# Side-chain requirements of a nanobody interface with the arginine repressor

The surface covered by this nanobody lies on the arginine repressor from Actinomycetaceae and is formed by helices and their neighbouring loops. It combines hydrophobic tryptophan, leucine and proline side chains with several charged ones. All structures and outcomes described here come from computation, and none has been measured in the laboratory.

Target sequence: MSVSIPTTRAARQARIIAVVETTTVSSQGQLRRLLQEQGIAVTQATLSRDLEELRAYKEHNSAGQRVYRIPAVNDLAVADNGVRAQLNRWARELLVSAQHAENQIVLRTPPGAAQLLASSLDRAVIDGVLGCIAGDDTVLVITASAERAVELKGELLDTAHARSTEDAS

Starting nanobody: EVQLVESGGGLVQPGGSLTLSCAASGFTVSKDFMAWYRQAPGKKRELVAAIAGTGLAGYMDSVKGRFTISRDNAKNSVYLQMNSLRAEDTAVYYCARLEDPETGRLSWGQGTLVTVSS

A model of the two together, with the target as the first chain:
């Protein structure tokens, strides 16, 4: 008695997270069987890729068993692996301030975190961005034009500080 | 009142594994940006791994694929699983919390020493 559940990548990965967090899972075979019991058929190759994308790992639990863990996640939104979605999430968490001068945007982050934000900017391949360089707490973004710098700065600030967009000081 | 207490450091052989723990009090780790930093002798403190309030994890290139950050809400703790350790991973590891998003100010634990040596 199998119930068919939508098998989108996001839905599948959310179910994997739920199972790993509520059940002691010690192997991919066990996980695949548990997913099948919930109506989700997945090949071993697909499951392995899903676990890699979720950054799953094994550790010993309090009973000494080696079990799967998935880095802390809150819900289905974390299973979205789109590069632009990751940029938006890191900007929301890391962007302290943004300013522009000509075709340059200066982004500020917590100490040491500039590279996380810059890496997500590079992977997003944003139209009109020539590239970026990260220091320790500063990311310099070079855009193709001054107009693009103003636009992108606003987009990043809107993402990062929606409730604080009018409180620019 | 916010406290971050790291544990789990020690001496380990190259290729080995180690799990660092960060027990938090005075706030709930499930909602906050948390991170692990490290500082080798003579070097500046550098970010190693971070986990967002949403659960999104990020890693520096030097540890990607070898280290995993995670959060356990029941224990109000953050962990760093370190696999395939190398001599250059030798450092004091610090747990950090983003205390003030508006200024980027972090609060820090006291650190735990990890030595990777054959």
């Amino acid at each position: 008695m199998s119930v068919s559940i939508p098998t989108t990548r996001a839905a599948r990965q959310a179910r994997i997270i739920a199972v790993v967090e509520t059940t002691t899972v010690s192997s991919q075979g066990q996980l695949r069987r548990l997913l099948q019991e919930q109506g989700i058929a997945v090949t071993q190759a697909t499951l392995s890729r899903d676990l890699e994308e979720l950054r799953a790992y094994k550790e010993h639990n309090s009973a000494g068993q080696r079990v799967y863990r998935i880095p802390a996640v809150n819900d289905l939104a974390v299973a979205d692996n789109g590069v632009r979605a990751q940029l938006n999430r890191w900007a929301r968490e890391l962007l302290v301030s943004a300013q522009h001068a000509e075709n340059q945007i200066v982004l500020r982050t917590p100490p040491g975190a500039a590279q996380l934000l810059a890496s997500s900017l590079d992977r997003a391949v944003i139209d009109g961005v020539l590239g970026c360089i990260a220091g320790d707490d500063t990311v310099l973004v070079i855009t193709a034009s001054a107009e693009r710098a103003v636009e992108l700065k606003g987009e990043l600030l809107d993402t990062a500080h929606a409730r604080s967009t009018e409180d620019a000081s | 009142e916010v406290q971050l207490v790291e544990s789990g450091g020690g001496l380990v052989q190259p290729g080995g594994s180690l799990t660092l723990s960060c027990a938090a009090s005075g706030f709930t780790v499930s909602k906050d940006f948390m991170a692990w930093y490290r500082q080798a002798p003579g070097k500046k403190r550098e970010l190693v791994a971070a986990i967002a309030g949403t659960g999104l994890a990020g890693y520096m290139d030097s540890v990607k694929g070898r280290f995993t950050i995670s959060r356990d809400n029941a224990k109000n703790s953050v962990y760093l699983q370190m696999n395939s350790l190398r001599a250059e991973d030798t450092a004091v590891y610090y747990c950090a919390r983003l205390e003030d998003p508006e200024t980027g100010r972090l609060s820090w634990g006291q650190g735990t020493l990890v030595t990777v040596s054959s």

Residues are numbered sequentially along each chain, without an antibody numbering scheme. In the starting model, binder F33 of CDR1 rests against target W90, E93 and L94. In CDR2, binder A50, A52 and L56 also meet target W90, with L56 extending to target Q86 and R89. In CDR3, binder L98 and L106 lie against target P110 and P111, respectively.

The framework takes part as well. Binder Y37 hydrogen-bonds to the backbone of target P111, binder K44 forms a salt bridge with target D136, and binder L47 and M60 cover the region around target L116. Each round is compared with the working design, the best design up to that point.

## 1. L106V

Given L106V, the model expects greatly diminished binding. Binder L106 originally lies against target P111, whereas the valine variant cannot be placed reliably on the target. Valine is shorter and branches closer to the backbone, so it may fail to reach the proline ring or may disturb CDR3.

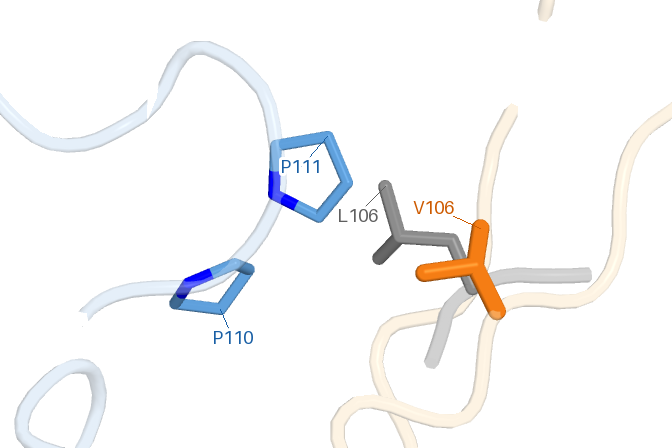
L106V beside target P110 and P111, with the variant laid onto the earlier pose, the old side chain gray, the new one orange and target residues blue. Throughout, dashed lines are the polar contacts of just the one model drawn; the text counts only contacts that most of the models share.

## 2. L56T+T103L

The binder with L56T+T103L is a weaker predicted hit than the working design. Binder L56 spans target Q86, R89 and W90; threonine keeps the W90 contact and hydrogen-bonds to R89, but gives up Q86. Binder position 103 only grazes target V96 with either residue. Reduced packing at position 56 is a plausible cause, although the mutations are not tested separately.

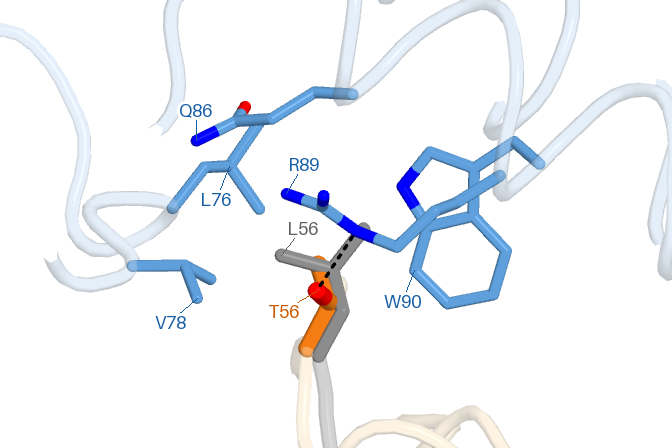
L56T with target Q86, R89 and W90.

## 3. L56V+G104L

L56V+G104L is expected to weaken the complex severely. No dependable binding arrangement emerges, so there are no new contacts to interpret. Valine may cover less of target Q86, R89 and W90, while leucine adds bulk where binder G104 just brushes target V96, P110 and P111. Either could be responsible.

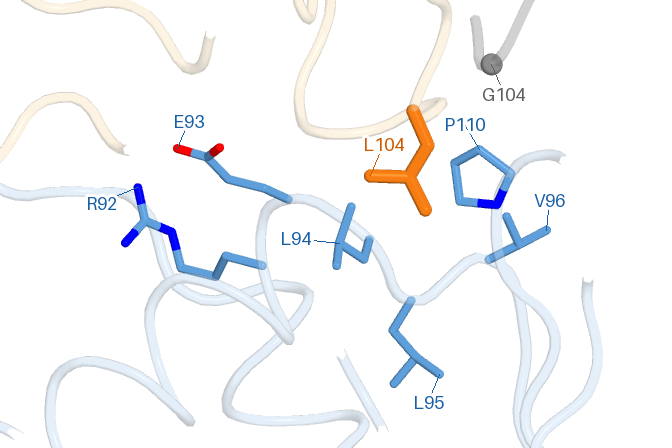
G104L near target residues R92 to V96 and P110.

## 4. F33M+L56E+E102M

The F33M+L56E+E102M variant's predicted affinity sinks below that of the working design. Binder M33 retains target E93 and L94, binder E56 hydrogen-bonds to target Q86 and forms a salt bridge with R89, and binder M102 meets target H161 from a formerly marginal position. However, neither position 33 nor 56 still covers target W90, and binder M60 loses target L116. The new polar contacts apparently do not repay the lost hydrophobic burial.

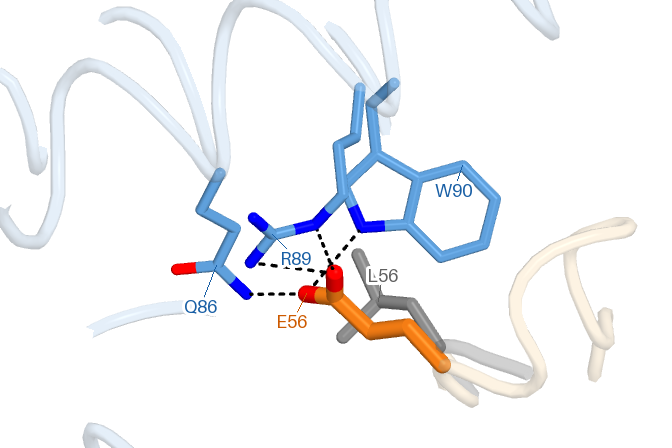
L56E with target Q86, R89 and W90, the old binder being laid onto the new pose.

## 5. F33P+L56F+L106D

In this binder, F33P+L56F+L106D sharply reduces predicted binding. The original residues contact target W90 or P111, and the variant has no trustworthy placement. Proline constrains the backbone, phenylalanine needs more room than leucine, and aspartate puts charge at a nonpolar contact, but their individual effects cannot be distinguished.

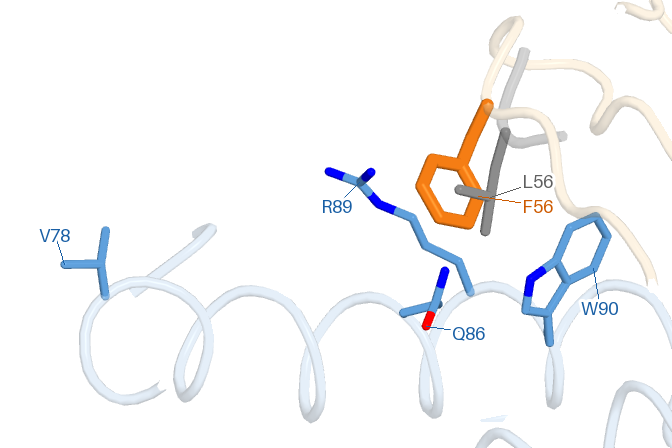
L56F among target V78, Q86, R89 and W90.

## 6. G104F

Given G104F, the model expects much poorer binding. Binder G104 scarcely contacts target V96, P110 and P111, yet replacing it alone leaves the complex without a reliable geometry. Such faint contacts do not explain the loss. Glycine may permit a CDR3 turn or a close approach that phenylalanine prevents.

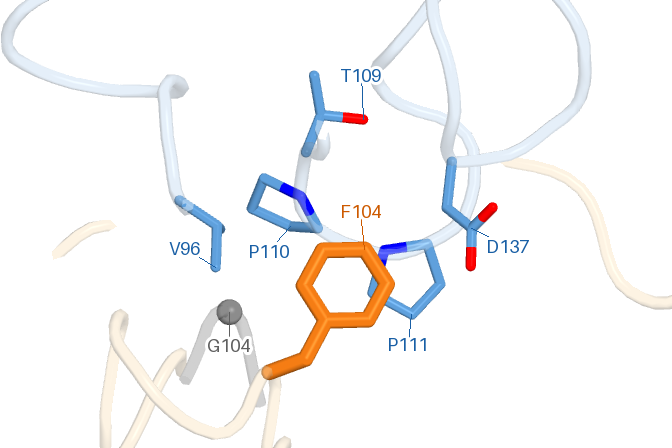
G104F near target V96, P110, P111 and D137.

## 7. A57W+G58L

The binder with A57W+G58L is predicted to be a far weaker hit. Binder A57 and G58 lightly touch target W90, with G58 also near target L116, and the variant cannot be positioned with confidence. Enlarging both residues may crowd this part of the interface or distort CDR2.

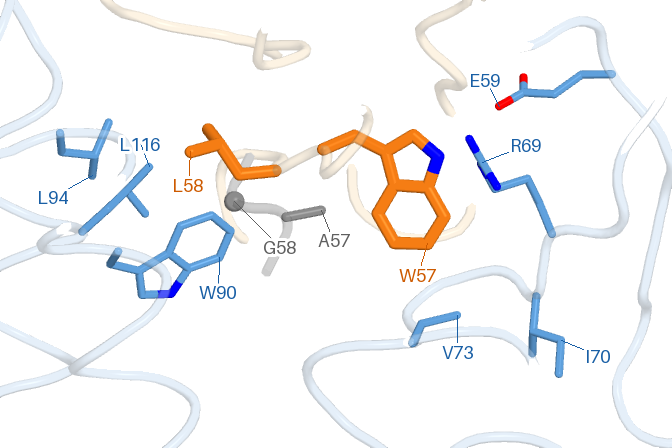
A57W+G58L with target residues including W90, L94 and L116.

## 8. G104D

G104D is expected to weaken the complex greatly. Once more, a marginal contact with target V96, P110 and P111 gives way to an uncertain pose. Since a small acidic residue fares as poorly as a large aromatic one, the loss of glycine itself is the likelier explanation.

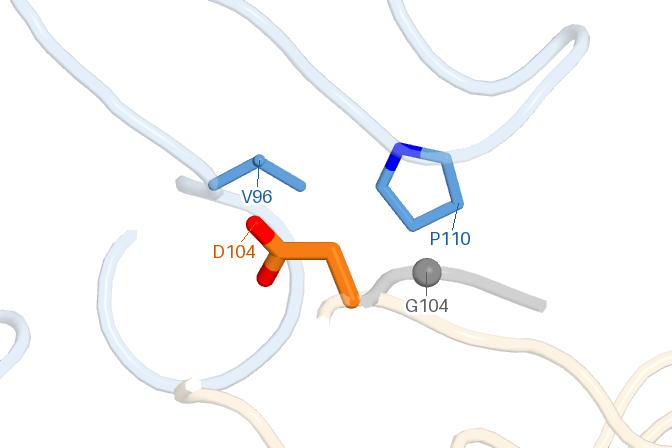
G104D beside target V96 and P110.

## 9. L56A+Y59R+G104K

The L56A+Y59R+G104K variant's computed affinity falls far below that of the working design, and no credible pose is found. Alanine trims the binder side chain covering target Q86, R89 and W90, while arginine replaces a tyrosine that hardly reaches target L116. Rounds 6 and 8 suggest that losing binder G104 could suffice.

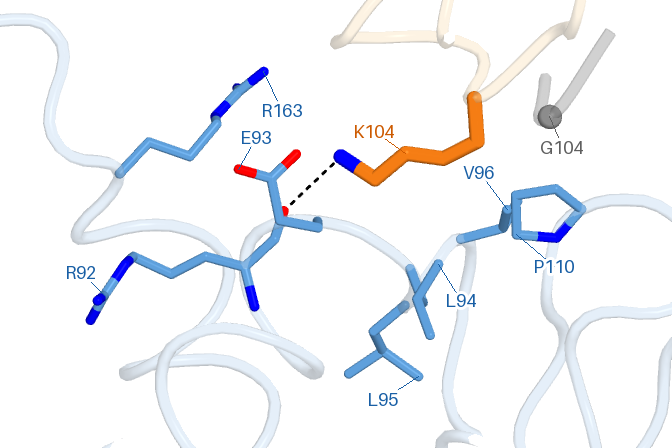
G104K near target E93, V96, P110 and R163.

## 10. T54Y

In this binder, T54Y does not appreciably alter predicted binding. Binder T54 grazes target R89, whereas tyrosine hydrogen-bonds to target D167. A bond so near the chain's end may be too exposed or mobile to contribute much. The mutation is not retained.

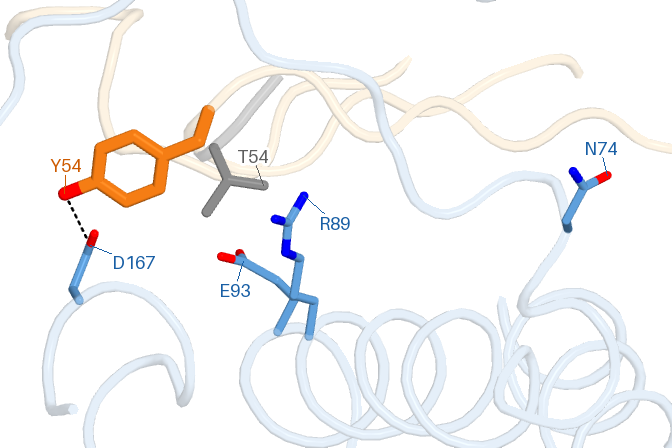
T54Y with target N74, R89, E93 and D167.

## 11. F33K+L56E

Given F33K+L56E, the model expects drastically diminished binding. Hydrophobic binder residues that cover target W90 both become charged, and the binding mode becomes uncertain. Round 4 retains a pose with L56E when position 33 is methionine, which hints that lysine suits this site particularly poorly.

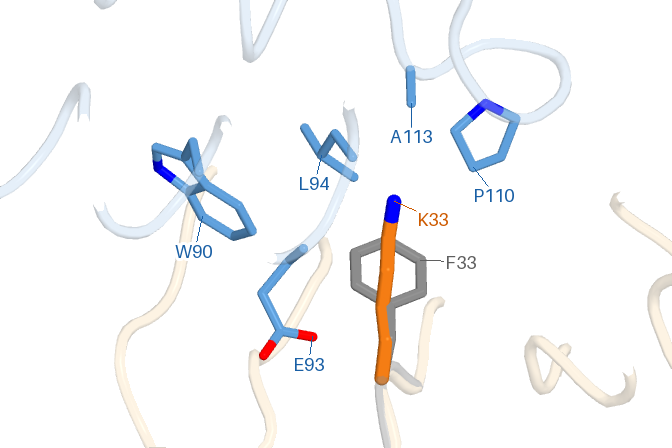
F33K near target W90, E93 and L94, with the variant laid onto the earlier pose.

## 12. A57L+P101K

The binder with A57L+P101K is a stronger predicted hit and becomes the working design. Binder P101 only brushes target V96, but lysine hydrogen-bonds to the backbone of target R92 and A160 and lies along E93. Its long, flexible chain is well suited to carrying an amino group to backbone carbonyls.

Binder position 57 remains at the fringe of target W90. The pose shifts, separating binder A50 from target W90 and binder M60 from target Q115 and L116. The contacts point toward lysine as the source of the gain, but neither mutation is isolated.

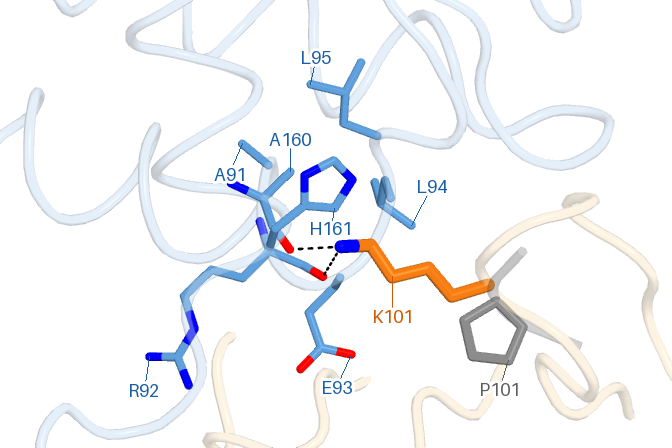
P101K with target residues including R92, E93 and A160.

## 13. L57T+L98F+E102D

L57T+L98F+E102D is expected to weaken the complex substantially. Binder F98 meets target P110 as leucine does, and binder positions 57 and 102 keep their slight contacts with target W90 and V96. Elsewhere, binder A52 loses its packing against target W90. These modest differences do not fully explain so large a decline.

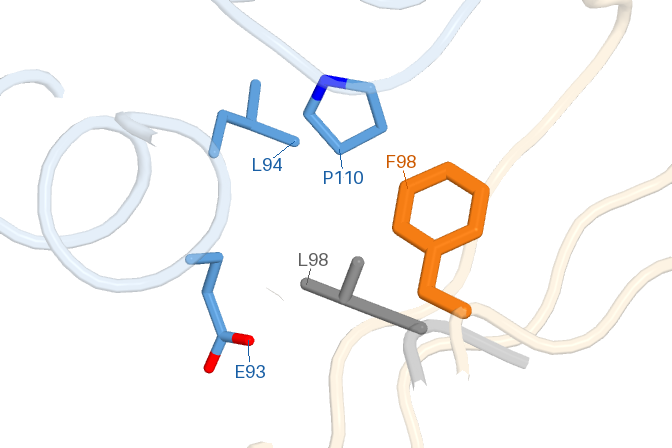
L98F beside target E93, L94 and P110.

## 14. E102R

The E102R variant's predicted affinity stays about level with that of the working design. Either binder residue only skims target V96, although binder Y37 gains packing against target P111. Tolerance of charge reversal suggests that position 102 largely faces solvent. The working design is unchanged.

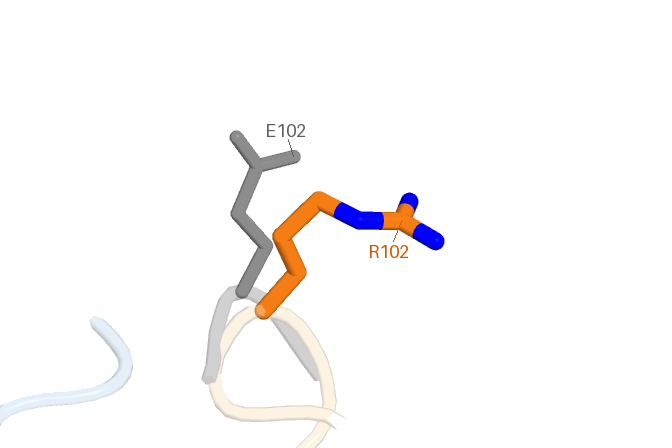
E102R, with no target residue close enough to be drawn.

## 15. T54D

In this binder, T54D boosts predicted binding and is carried forward. Threonine barely reaches target R89 and E93, whereas aspartate forms a salt bridge with R89. Binder M60 also regains target Q115 and L116. Here the gain belongs to a single mutation. The neutral result for tyrosine, albeit in an earlier background, suggests that complementing the nearby arginine matters more than adding size.

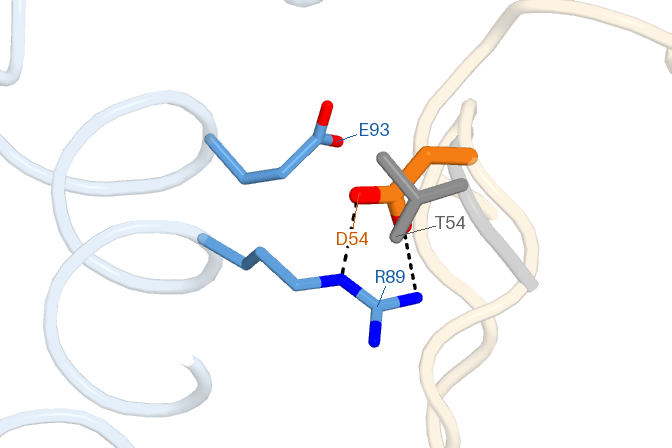
T54D with target R89 and E93.

## 16. G55Q+K101M+L106M

Given G55Q+K101M+L106M, the model expects markedly diminished binding. Binder Q55 turns a slight contact with target R89 into packing and a hydrogen bond, and binder M106 keeps target P111. Binder M101 rests on target E93 but cannot reproduce lysine's bonds to the backbone of target R92 and A160.

Binder F33 and A52 also leave target W90, and binder G53 loses its backbone bond to target E93. New packing by binder F33, Y37 and L57, on target P110, P111 and E93 respectively, seems insufficient to compensate. The loss cannot be assigned to one mutation.

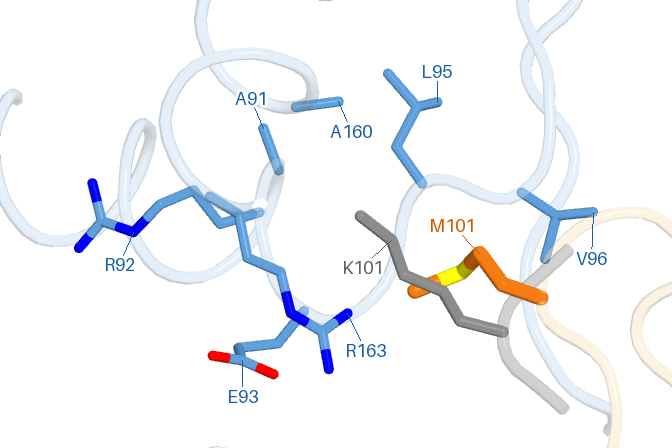
K101M with target residues including R92, E93 and A160.

## 17. D32Y+G53H+E102R

The binder with D32Y+G53H+E102R is a stronger predicted hit, and all three mutations are kept. Binder H53 preserves glycine's backbone hydrogen bond to target E93 and adds side-chain hydrogen bonding and packing there. Binder F33 also gains packing and a backbone bond to that glutamate.

Binder Y32 lightly touches target E93, where aspartate has no steady contact, and removing its negative charge may ease repulsion. Binder R102 stays peripheral to target V96. Because E102R alone is neutral in round 14, the gain probably comes from G53H, D32Y or both.

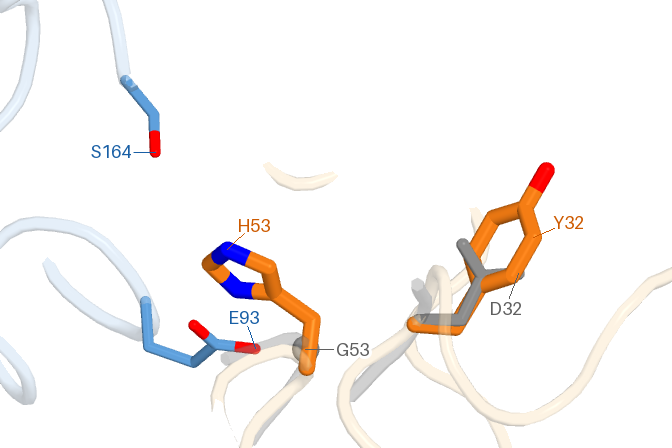
D32Y+G53H with target E93 and S164.

## The resulting design and its interface

The best design overall carries D32Y+G53H+T54D+A57L+P101K+E102R. It is predicted to bind far better than the starting nanobody, and its interface is modelled with confidence.

Final nanobody: EVQLVESGGGLVQPGGSLTLSCAASGFTVSKYFMAWYRQAPGKKRELVAAIAHDGLLGYMDSVKGRFTISRDNAKNSVYLQMNSLRAEDTAVYYCARLEDKRTGRLSWGQGTLVTVSS

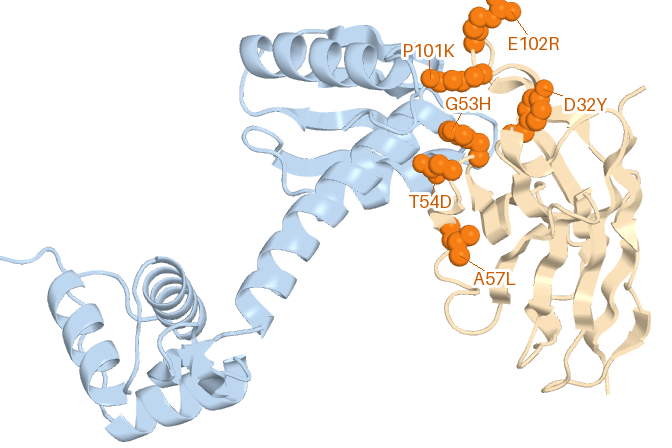
The whole final complex, with the target pale blue, the binder pale orange and side chains that differ from the start as orange spheres.

The predictions favor a binder that keeps the target's hydrophobic surface covered. Binder F33, A52 and L56 surround target W90, binder L98 and L106 meet target P110 and P111, and binder L47 and M60 cover target L116. The polar framework contacts of binder Y37 and K44 persist, although no mutation tests their importance.

Around this core, the favored side chains complement nearby polar groups: aspartate at binder position 54 for target R89, histidine at 53 for target E93, and lysine at 101 for the backbone of target R92 and A160. Only the aspartate's benefit is shown in isolation. Binder position 102 accepts either charge.

The predictions argue most directly against replacing binder G104 or shortening binder L106 to valine. With less certainty, because the mutations come in combination, they disfavor charge at binder positions 33 and 56, simultaneous bulk at 57 and 58, and new polar contacts made at the expense of covering target W90.